Q: The target is the bacterial chemotaxis protein CheW: MNDKNKSVSEELQLVVFRLADEEFALDISQVREIIRMQEITPMPKAPDFITGVLNLRGQIVAVMDLAQRFAIKNSLRTDIARIIIVEVGDSKIGLIVDEVPEVIRMSLNDMEPTPAMIESKVHAEFIKGVGKFQDRLIIVLDAGSILSKEESAHLPVQTEQ

The starting nanobody, numbered sequentially along its chain, is: QVQLQESGGGLVQAGGSLRLSCTVSGRISNIPIMGWFRQAAGKGREFVAAMDWFNGNRYHTDSVKGRFTISKDSAKNTMYLQMNSLKPEDTAVYYCAHSLFGDGPESPNYYANWGQGTQVTVSS

This is the structural model for those sequences.
């Protein structure tokens, strides 16, 4: 048994996803499941970045187009697009992303503070940091911070089933 | 965190049977796919079987079809692998795992949490 793994570093388990040419990730603890694209019912009163709602086994889940939220150009929705279901407060929200290729394990030692250039592209409050994995740079997000308090007030409250 | 614990492995003669159990604890309400993989000495992890937790669809690799059956007990949060007509080639460490994806049950890249494994040894 490798004693260094027991005593030295904590690991993150990350769901990696893509928006256009950029790689992002969420801590797996914030992710409930990942589903294929399905029909989304529009919400007339929703903010522009909320595409609508879907029915996930009897639960109503608001769906956000994450590329629109981040103003990312050249995002293309194809048949490999997915919806990442995350928890925000007492609600679930679906995040439309271009692809979810893998789940990875990464040492906290490979996390770096967010460079200023990245903070200007994606709101700093959404970002936990930037991870380096196999020569890839991955922007690690905090799902709990993707919506402001005001924006969260417009989401349906989930009843635990 | 989801935590997985396998049990039920052991030594059995060829032609015999074993039932493996995988107990799931922690945050489990949204587990769409549960699967079994195995790893023989010196080899990579091989897909054995999987089950869609919600609709009950079952998937088995060709070499175990008709011999192994995956099932669940939702009240106990436990998945089972009933292994009949065991062969020496089935000797391996068996792992349960859960996937956050509702598709791709044979792809290990989609599985998030893995158990510690339970040894199955089939003697001739």
């Amino acid at each position: 048994m490798n004693d260094k793994n027991k005593s030295v570093s904590e690991e993150l388990q990350l769901v990696v996803f893509r928006l256009a040419d950029e790689e992002f990730a969420l801590d797996i603890s914030q992710v409930r499941e990942i589903i294929r694209m399905q029909e989304i019912t529009p919400m007339p009163k929703a903010p522009d970045f909320i595409t609508g709602v879907l029915n996930l086994r009897g639960q109503i889940v608001a769906v956000m187009d994450l590329a629109q939220r981040f103003a990312i150009k050249n995002s293309l929705r194809t048949d490999i697009a997915r919806i990442i279901i995350v928890e925000v407060g007492d609600s679930k929200i679906g995040l439309i992303v271009d692809e979810v290729p893998e789940v990875i394990r990464m040492s906290l030692n490979d996390m770096e503070p967010t460079p200023a250039m990245i903070e200007s592209k994606v709101h700093a409050e959404f970002i936990k940091g930037v991870g380096k994995f196999q020569d890839r740079l991955i922007i690690v997000l905090d799902a709990g911070s993707i919506l402001s308090k005001e924006e969260s007030a417009h989401l349906p409250v989930q009843t635990e089933q | 965190q989801v935590q997985l614990q396998e049990s039920g492995g052991g030594l059995v003669q060829a032609g015999g049977s074993l039932r493996l159990s995988c107990t799931v604890s922690g945050r489990i309400s949204n587990i769409p796919i549960m699967g079994w993989f195995r790893q023989a000495a010196g080899k990579g992890r091989e897909f054995v079987a999987a089950m869609d937790w919600f609709n009950g669809n079952r998937y088995h690799t060709d070499s175990v079809k008709g011999r192994f059956t995956i099932s669940k007990d939702s009240a106990k949060n436990t998945m089972y692998l009933q292994m009949n007509s065991l062969k020496p080639e089935d000797t391996a460490v068996y792992y349960c795992a859960h996937s956050l994806f509702g598709d791709g049950p044979e792809s290990p890249n989609y599985y998030a949490n893995w158990g510690q494994g339970t040894q199955v040894t089939v003697s001739s």

A: All structures and binding outcomes here are computed predictions, not experimental measurements.

Q: What does Gly102Thr, in the binder's CDR3, do?

A: It is expected to enhance affinity greatly, and this variant becomes the parent for further mutations. Thr102 keeps glycine's backbone hydrogen bond with target Ile34, while its side chain bonds to that residue's backbone and packs against target Ile35. Having both a hydroxyl and a methyl group probably suits this strand. Binder Ser29 and Asn30 also gain hydrogen bonds.

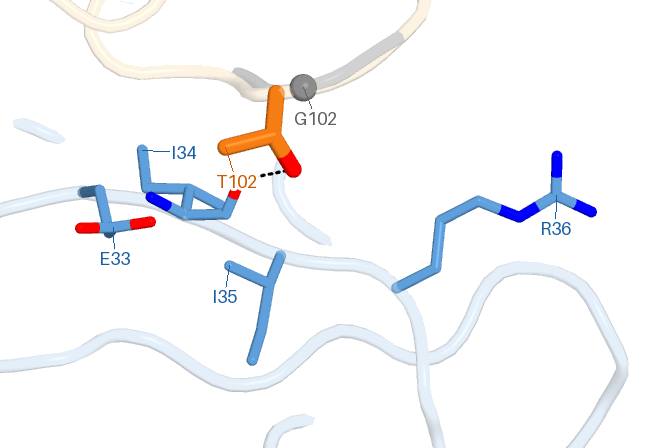
Gly102Thr beside target Ile34 and Ile35, with the old side chain gray, the new one orange and target residues blue. The close-ups each come from a single predicted structure, whose polar contacts are dashed; a bond that most other predictions lack is treated as absent in the text.

Q: And Asn30Thr/Leu100Ser, in CDR1 and CDR3?

A: The calculation strongly disfavors the pair. In the parent, Asn30 hydrogen-bonds to target Arg32 and Glu33, and Leu100 rests against target Ile28 and Val31. The variant cannot be placed reliably. Losing leucine's hydrophobic contact is a plausible cause, but either mutation could be responsible.

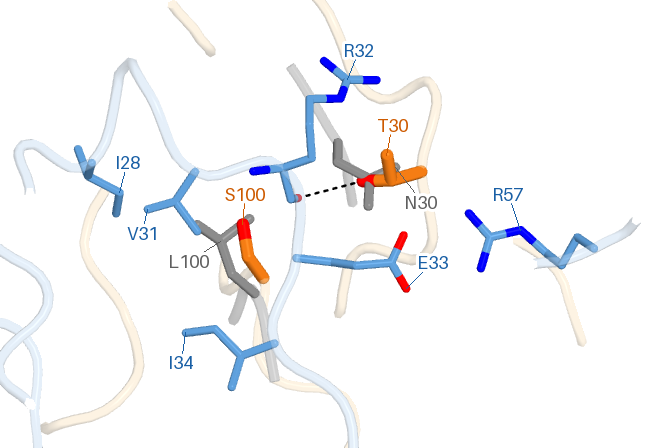
Asn30Thr/Leu100Ser with target Ile28, Val31, Arg32 and Glu33.

Q: What about Thr102Ile?

A: That is a large predicted loss, with no dependable model of the complex. Isoleucine is branched like threonine but lacks the hydroxyl that bonds to the backbone of target Ile34, which suggests that hydrophobic packing alone is insufficient here.

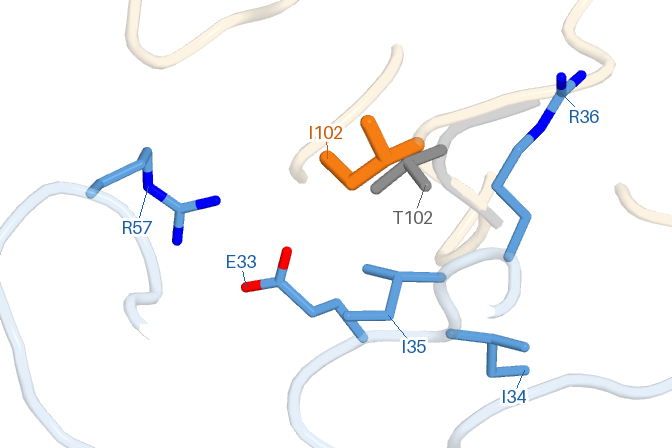
Thr102Ile beside target Ile34 and Ile35.

Q: How does Phe101Tyr fare, next door in CDR3?

A: It is predicted to be very harmful to this parent. The ring still lies against target Ile34 and Val100, and the hydroxyl adds a bond to the Val100 backbone. However, binder Ser29 and Asn30 lose their hydrogen bonds to target Arg32, and Asn30 its bond to Glu33. Those losses may contribute, since the local contacts do not explain the drop.

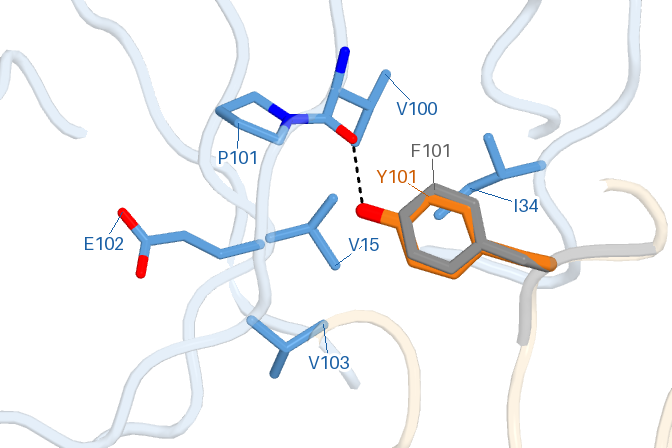
Phe101Tyr with target Ile34 and Val100.

Q: What happens with Phe54Tyr/Phe101Leu?

A: Affinity is expected to fall sharply. The parent's Phe54, in CDR2, leans on target Arg57, while Phe101 covers target Ile34 and Val100. Leucine may fill that hydrophobic patch less well than a ring, but the variant's placement is uncertain and the two effects cannot be separated.

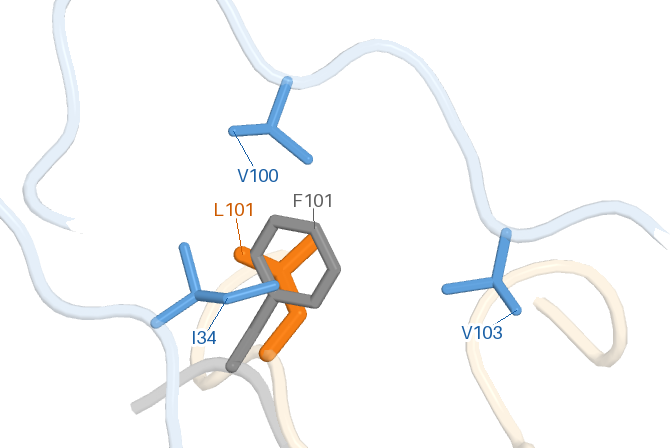
Phe101Leu with target Ile34, Val100 and Val103.

Q: And Leu100Gln/Thr102Pro?

A: This is heavily disfavored by the calculation, which settles on no trustworthy arrangement. Both positions normally form backbone hydrogen bonds with target Ile34. Proline has neither a backbone NH nor threonine's hydroxyl, and glutamine would bring a polar amide to target Ile28 and Val31, so either could disrupt the pairing.

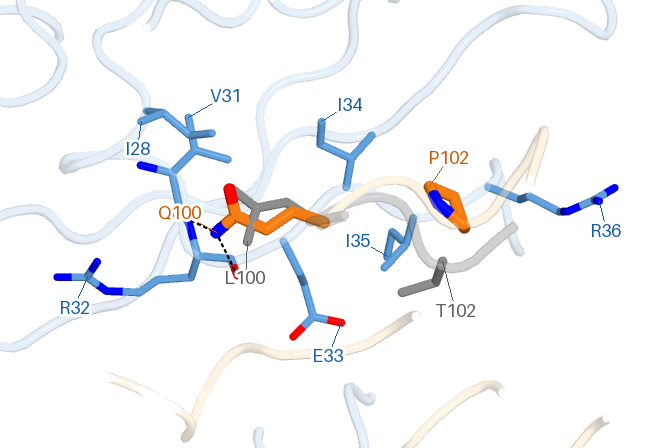
Leu100Gln/Thr102Pro with target Ile28, Val31, Ile34 and Ile35.

Q: What does Phe54Arg do?

A: It is predicted to be harmless but no improvement, so the parent stays. Packing against target Arg57 gives way to a salt bridge with target Glu33. The new positive charge also sits near Arg57, so attraction and repulsion may roughly cancel.

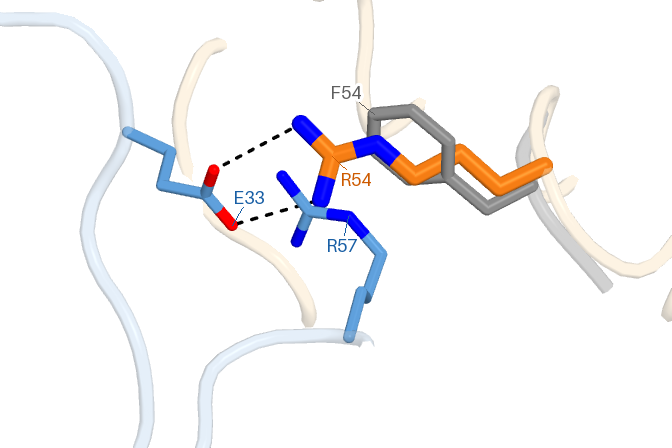
Phe54Arg with target Glu33 and Arg57.

Q: What about Phe101Tyr/Ser107Tyr, both in CDR3?

A: The pair is a predicted gain and becomes the parent. Tyr101 keeps the ring's packing and hydrogen-bonds to the backbones of target Val100 and Glu102, while the backbone of binder Ala112 gains a bond to target Arg105. Since Phe101Tyr alone is disfavored in the same parent, Ser107Tyr makes the difference. Neither serine nor tyrosine at 107 touches the target consistently, so it may act through the loop's shape.

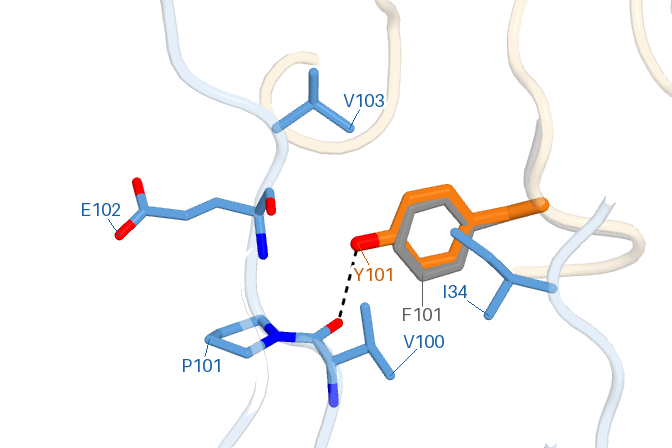
Phe101Tyr with target Ile34, Val100 and Glu102.

Q: How does Tyr101Phe/Asn109Ser compare?

A: It is expected to reduce affinity. Phe101 gives up the hydroxyl's bonds to the target backbone. Ser109, also in CDR3, preserves the backbone pairing with target Val103 but loses asparagine's packing against target Glu102. This variant alone cannot show which loss matters.

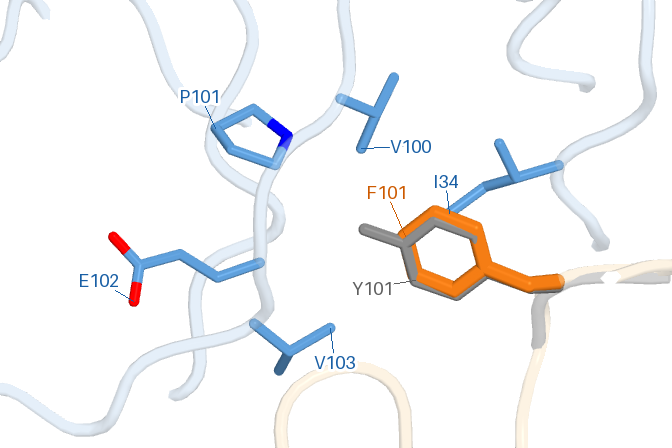
Tyr101Phe with target Val100, Glu102 and Val103.

Q: And Pro32Val/Phe54Arg?

A: The calculation favors it, and both mutations are carried forward. Arg54 forms the salt bridge with target Glu33 and now also packs against Arg57, despite their like charges. Binder position 32, in CDR1, only grazes target Arg32 and Glu33 before and after, and binder Asn30 loses its bond to Glu33. Valine may help the arginine settle, but Phe54Arg alone appears only on an earlier parent, so the credit is uncertain.

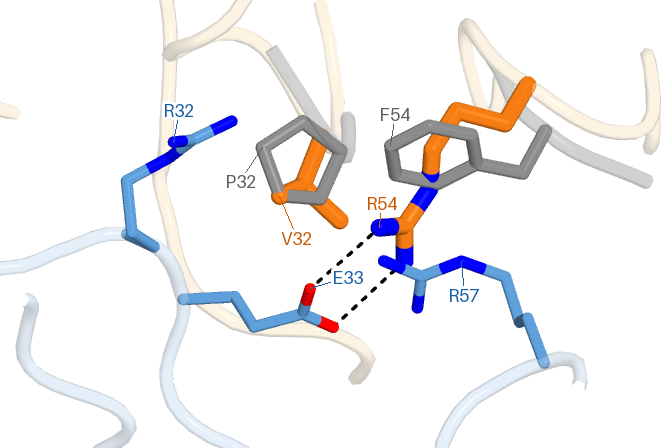
Pro32Val/Phe54Arg with target Arg32, Glu33 and Arg57.

Q: What does Leu100Phe do?

A: Predicted affinity is essentially unchanged, and leucine stays. Phenylalanine keeps the backbone bond and the contacts with target Ile28 and Val31, and adds packing against Ile34. Other contacts come and go: binder Thr102, for example, no longer rests on target Ile35. The site seems to tolerate a larger hydrophobic group without net benefit.

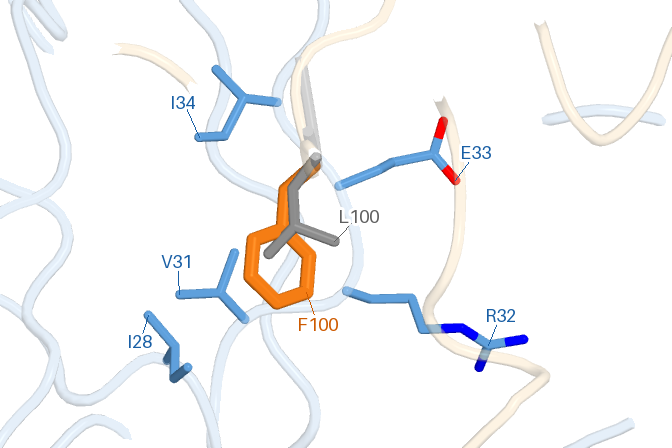
Leu100Phe with target Ile28, Val31 and Ile34.

Q: What about Arg54Leu/Tyr110Leu?

A: A large loss is predicted. Leu54 still touches target Arg57 but cannot form the salt bridge with Glu33. In CDR3, Tyr110 lies against target Pro101, whereas leucine only brushes that area, and binder Tyr101 loses its bond to target Glu102. Aromatic rings often stack well on proline, so both mutations may contribute.

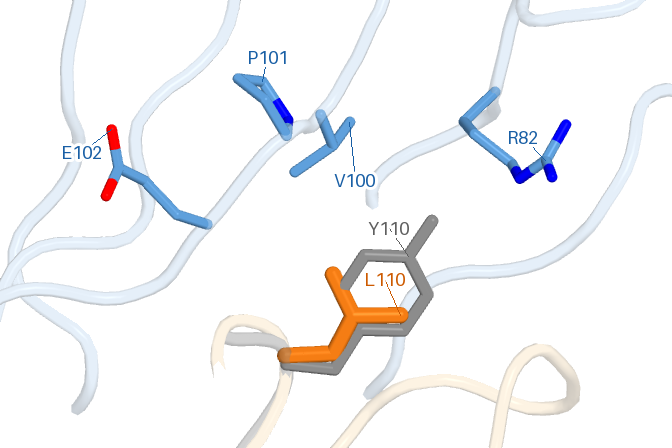
Tyr110Leu with target Val100, Pro101 and Glu102.

Q: And Tyr101Phe by itself?

A: It is predicted to be harmless, with no gain, so Tyr101 remains. The hydrogen bonds to target Val100 and Glu102 vanish while packing against Ile34 and Val100 persists, suggesting that the ring matters more than the hydroxyl. That also points to Asn109Ser as the cause of the earlier paired loss, although the parents differ.

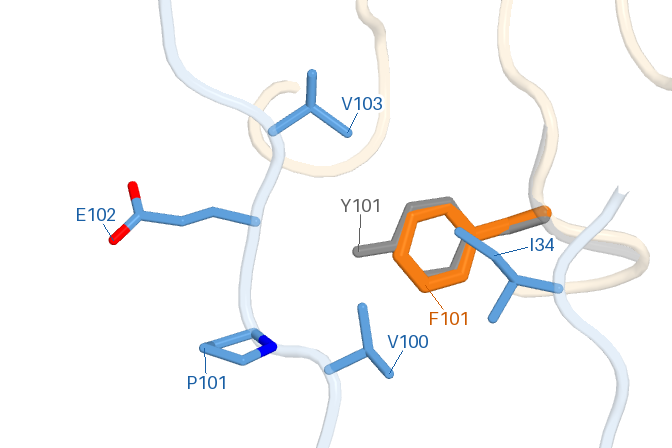
Tyr101Phe with target Ile34, Val100 and Glu102.

Q: How does Arg54Phe/Thr102Leu fare?

A: It is expected to reduce affinity greatly. Phe54 loses the salt bridge to target Glu33 and finds no lasting contact. Leu102 retains the backbone pairing with target Ile34 and the packing against Ile35, but lacks the side-chain hydrogen bond. As with Thr102Ile, the missing hydroxyl is a likely factor, though here it is not isolated.

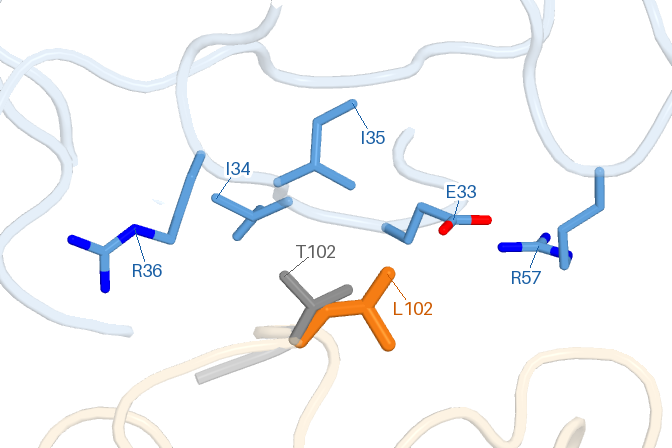
Thr102Leu beside target Ile34 and Ile35.

Q: What happens with Tyr111Val, in CDR3?

A: The calculation strongly disfavors it. Both residues merely skim target Val103, yet binder Leu100 loses contact with target Val31, and Tyr101 shifts from target Val100 to a hydrogen bond with Arg82. The large ring at 111 may therefore brace the loop that presents those residues.

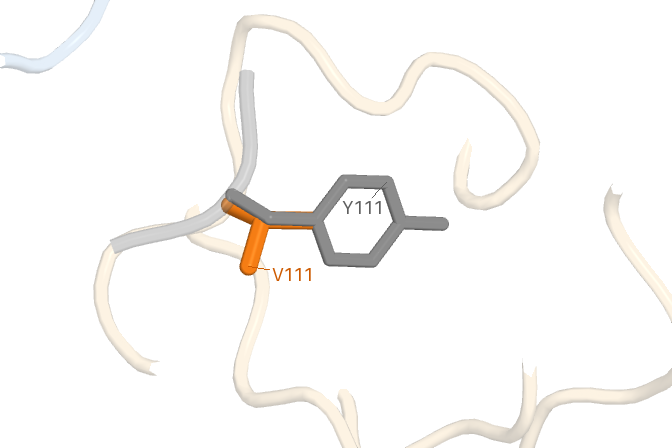
Tyr111Val, with no target residue near enough to be drawn.

Q: And Ser29Pro/Val32Ile, in CDR1?

A: The pair is predicted to be harmful. Ile32 packs against target Glu33, which valine hardly reaches, and position 29 has no stable target contact in either this parent or the variant. The contacts do not explain the loss, though proline might constrain the loop unfavorably.

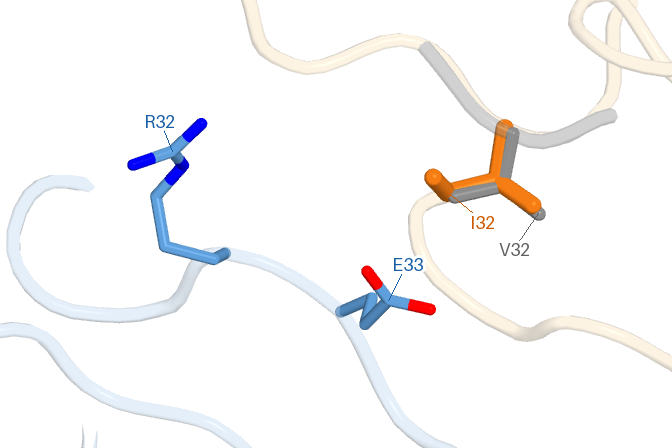
Val32Ile with target Arg32 and Glu33.

Q: Which design comes out best overall?

A: The one carrying Pro32Val/Phe54Arg/Phe101Tyr/Gly102Thr/Ser107Tyr, a large predicted gain over the start, with a confidently modelled interface. Its sequence is: QVQLQESGGGLVQAGGSLRLSCTVSGRISNIVIMGWFRQAAGKGREFVAAMDWRNGNRYHTDSVKGRFTISKDSAKNTMYLQMNSLKPEDTAVYYCAHSLYTDGPEYPNYYANWGQGTQVTVSS

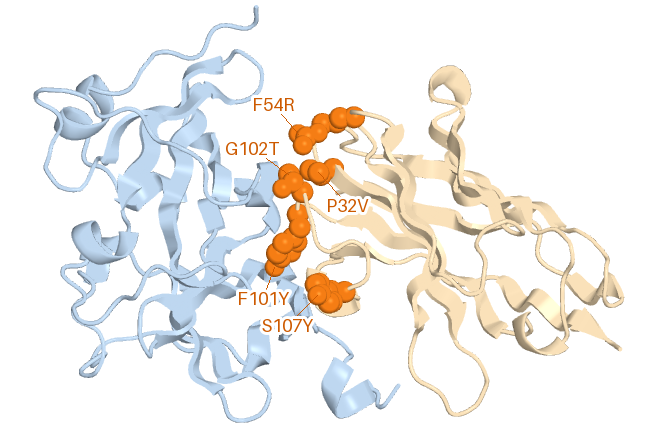
The final complex, with the target pale blue, the binder pale orange and side chains that differ from the start as orange spheres.

Q: What does this target want from a binder?

A: The predictions favor a CDR3 that pairs its backbone with the target's strands, through binder positions 100 and 102 at Ile34 and position 109 at Val103. Position 100 suits leucine or phenylalanine against target Ile28 and Val31, and 101 an aromatic ring against Ile34 and Val100. The clearest preference is threonine at 102, which both packs and hydrogen-bonds.

Around this core, the favored design sets Asn109 against target Glu102, Tyr110 against Pro101, and Arg54, introduced with Val32, against Glu33. Binder Asp103 forms salt bridges with target Arg36 and Arg82, though no variant tests it. Tyr107 and Tyr111 appear to matter despite little direct contact.

The predictions argue against purely hydrophobic replacements for Thr102 and against shrinking Tyr111. Less certainly, because the evidence comes from paired mutations, they discourage polar residues at 100, proline at 29 or 102, serine at 109, and leucine in place of the rings at 101 and 110.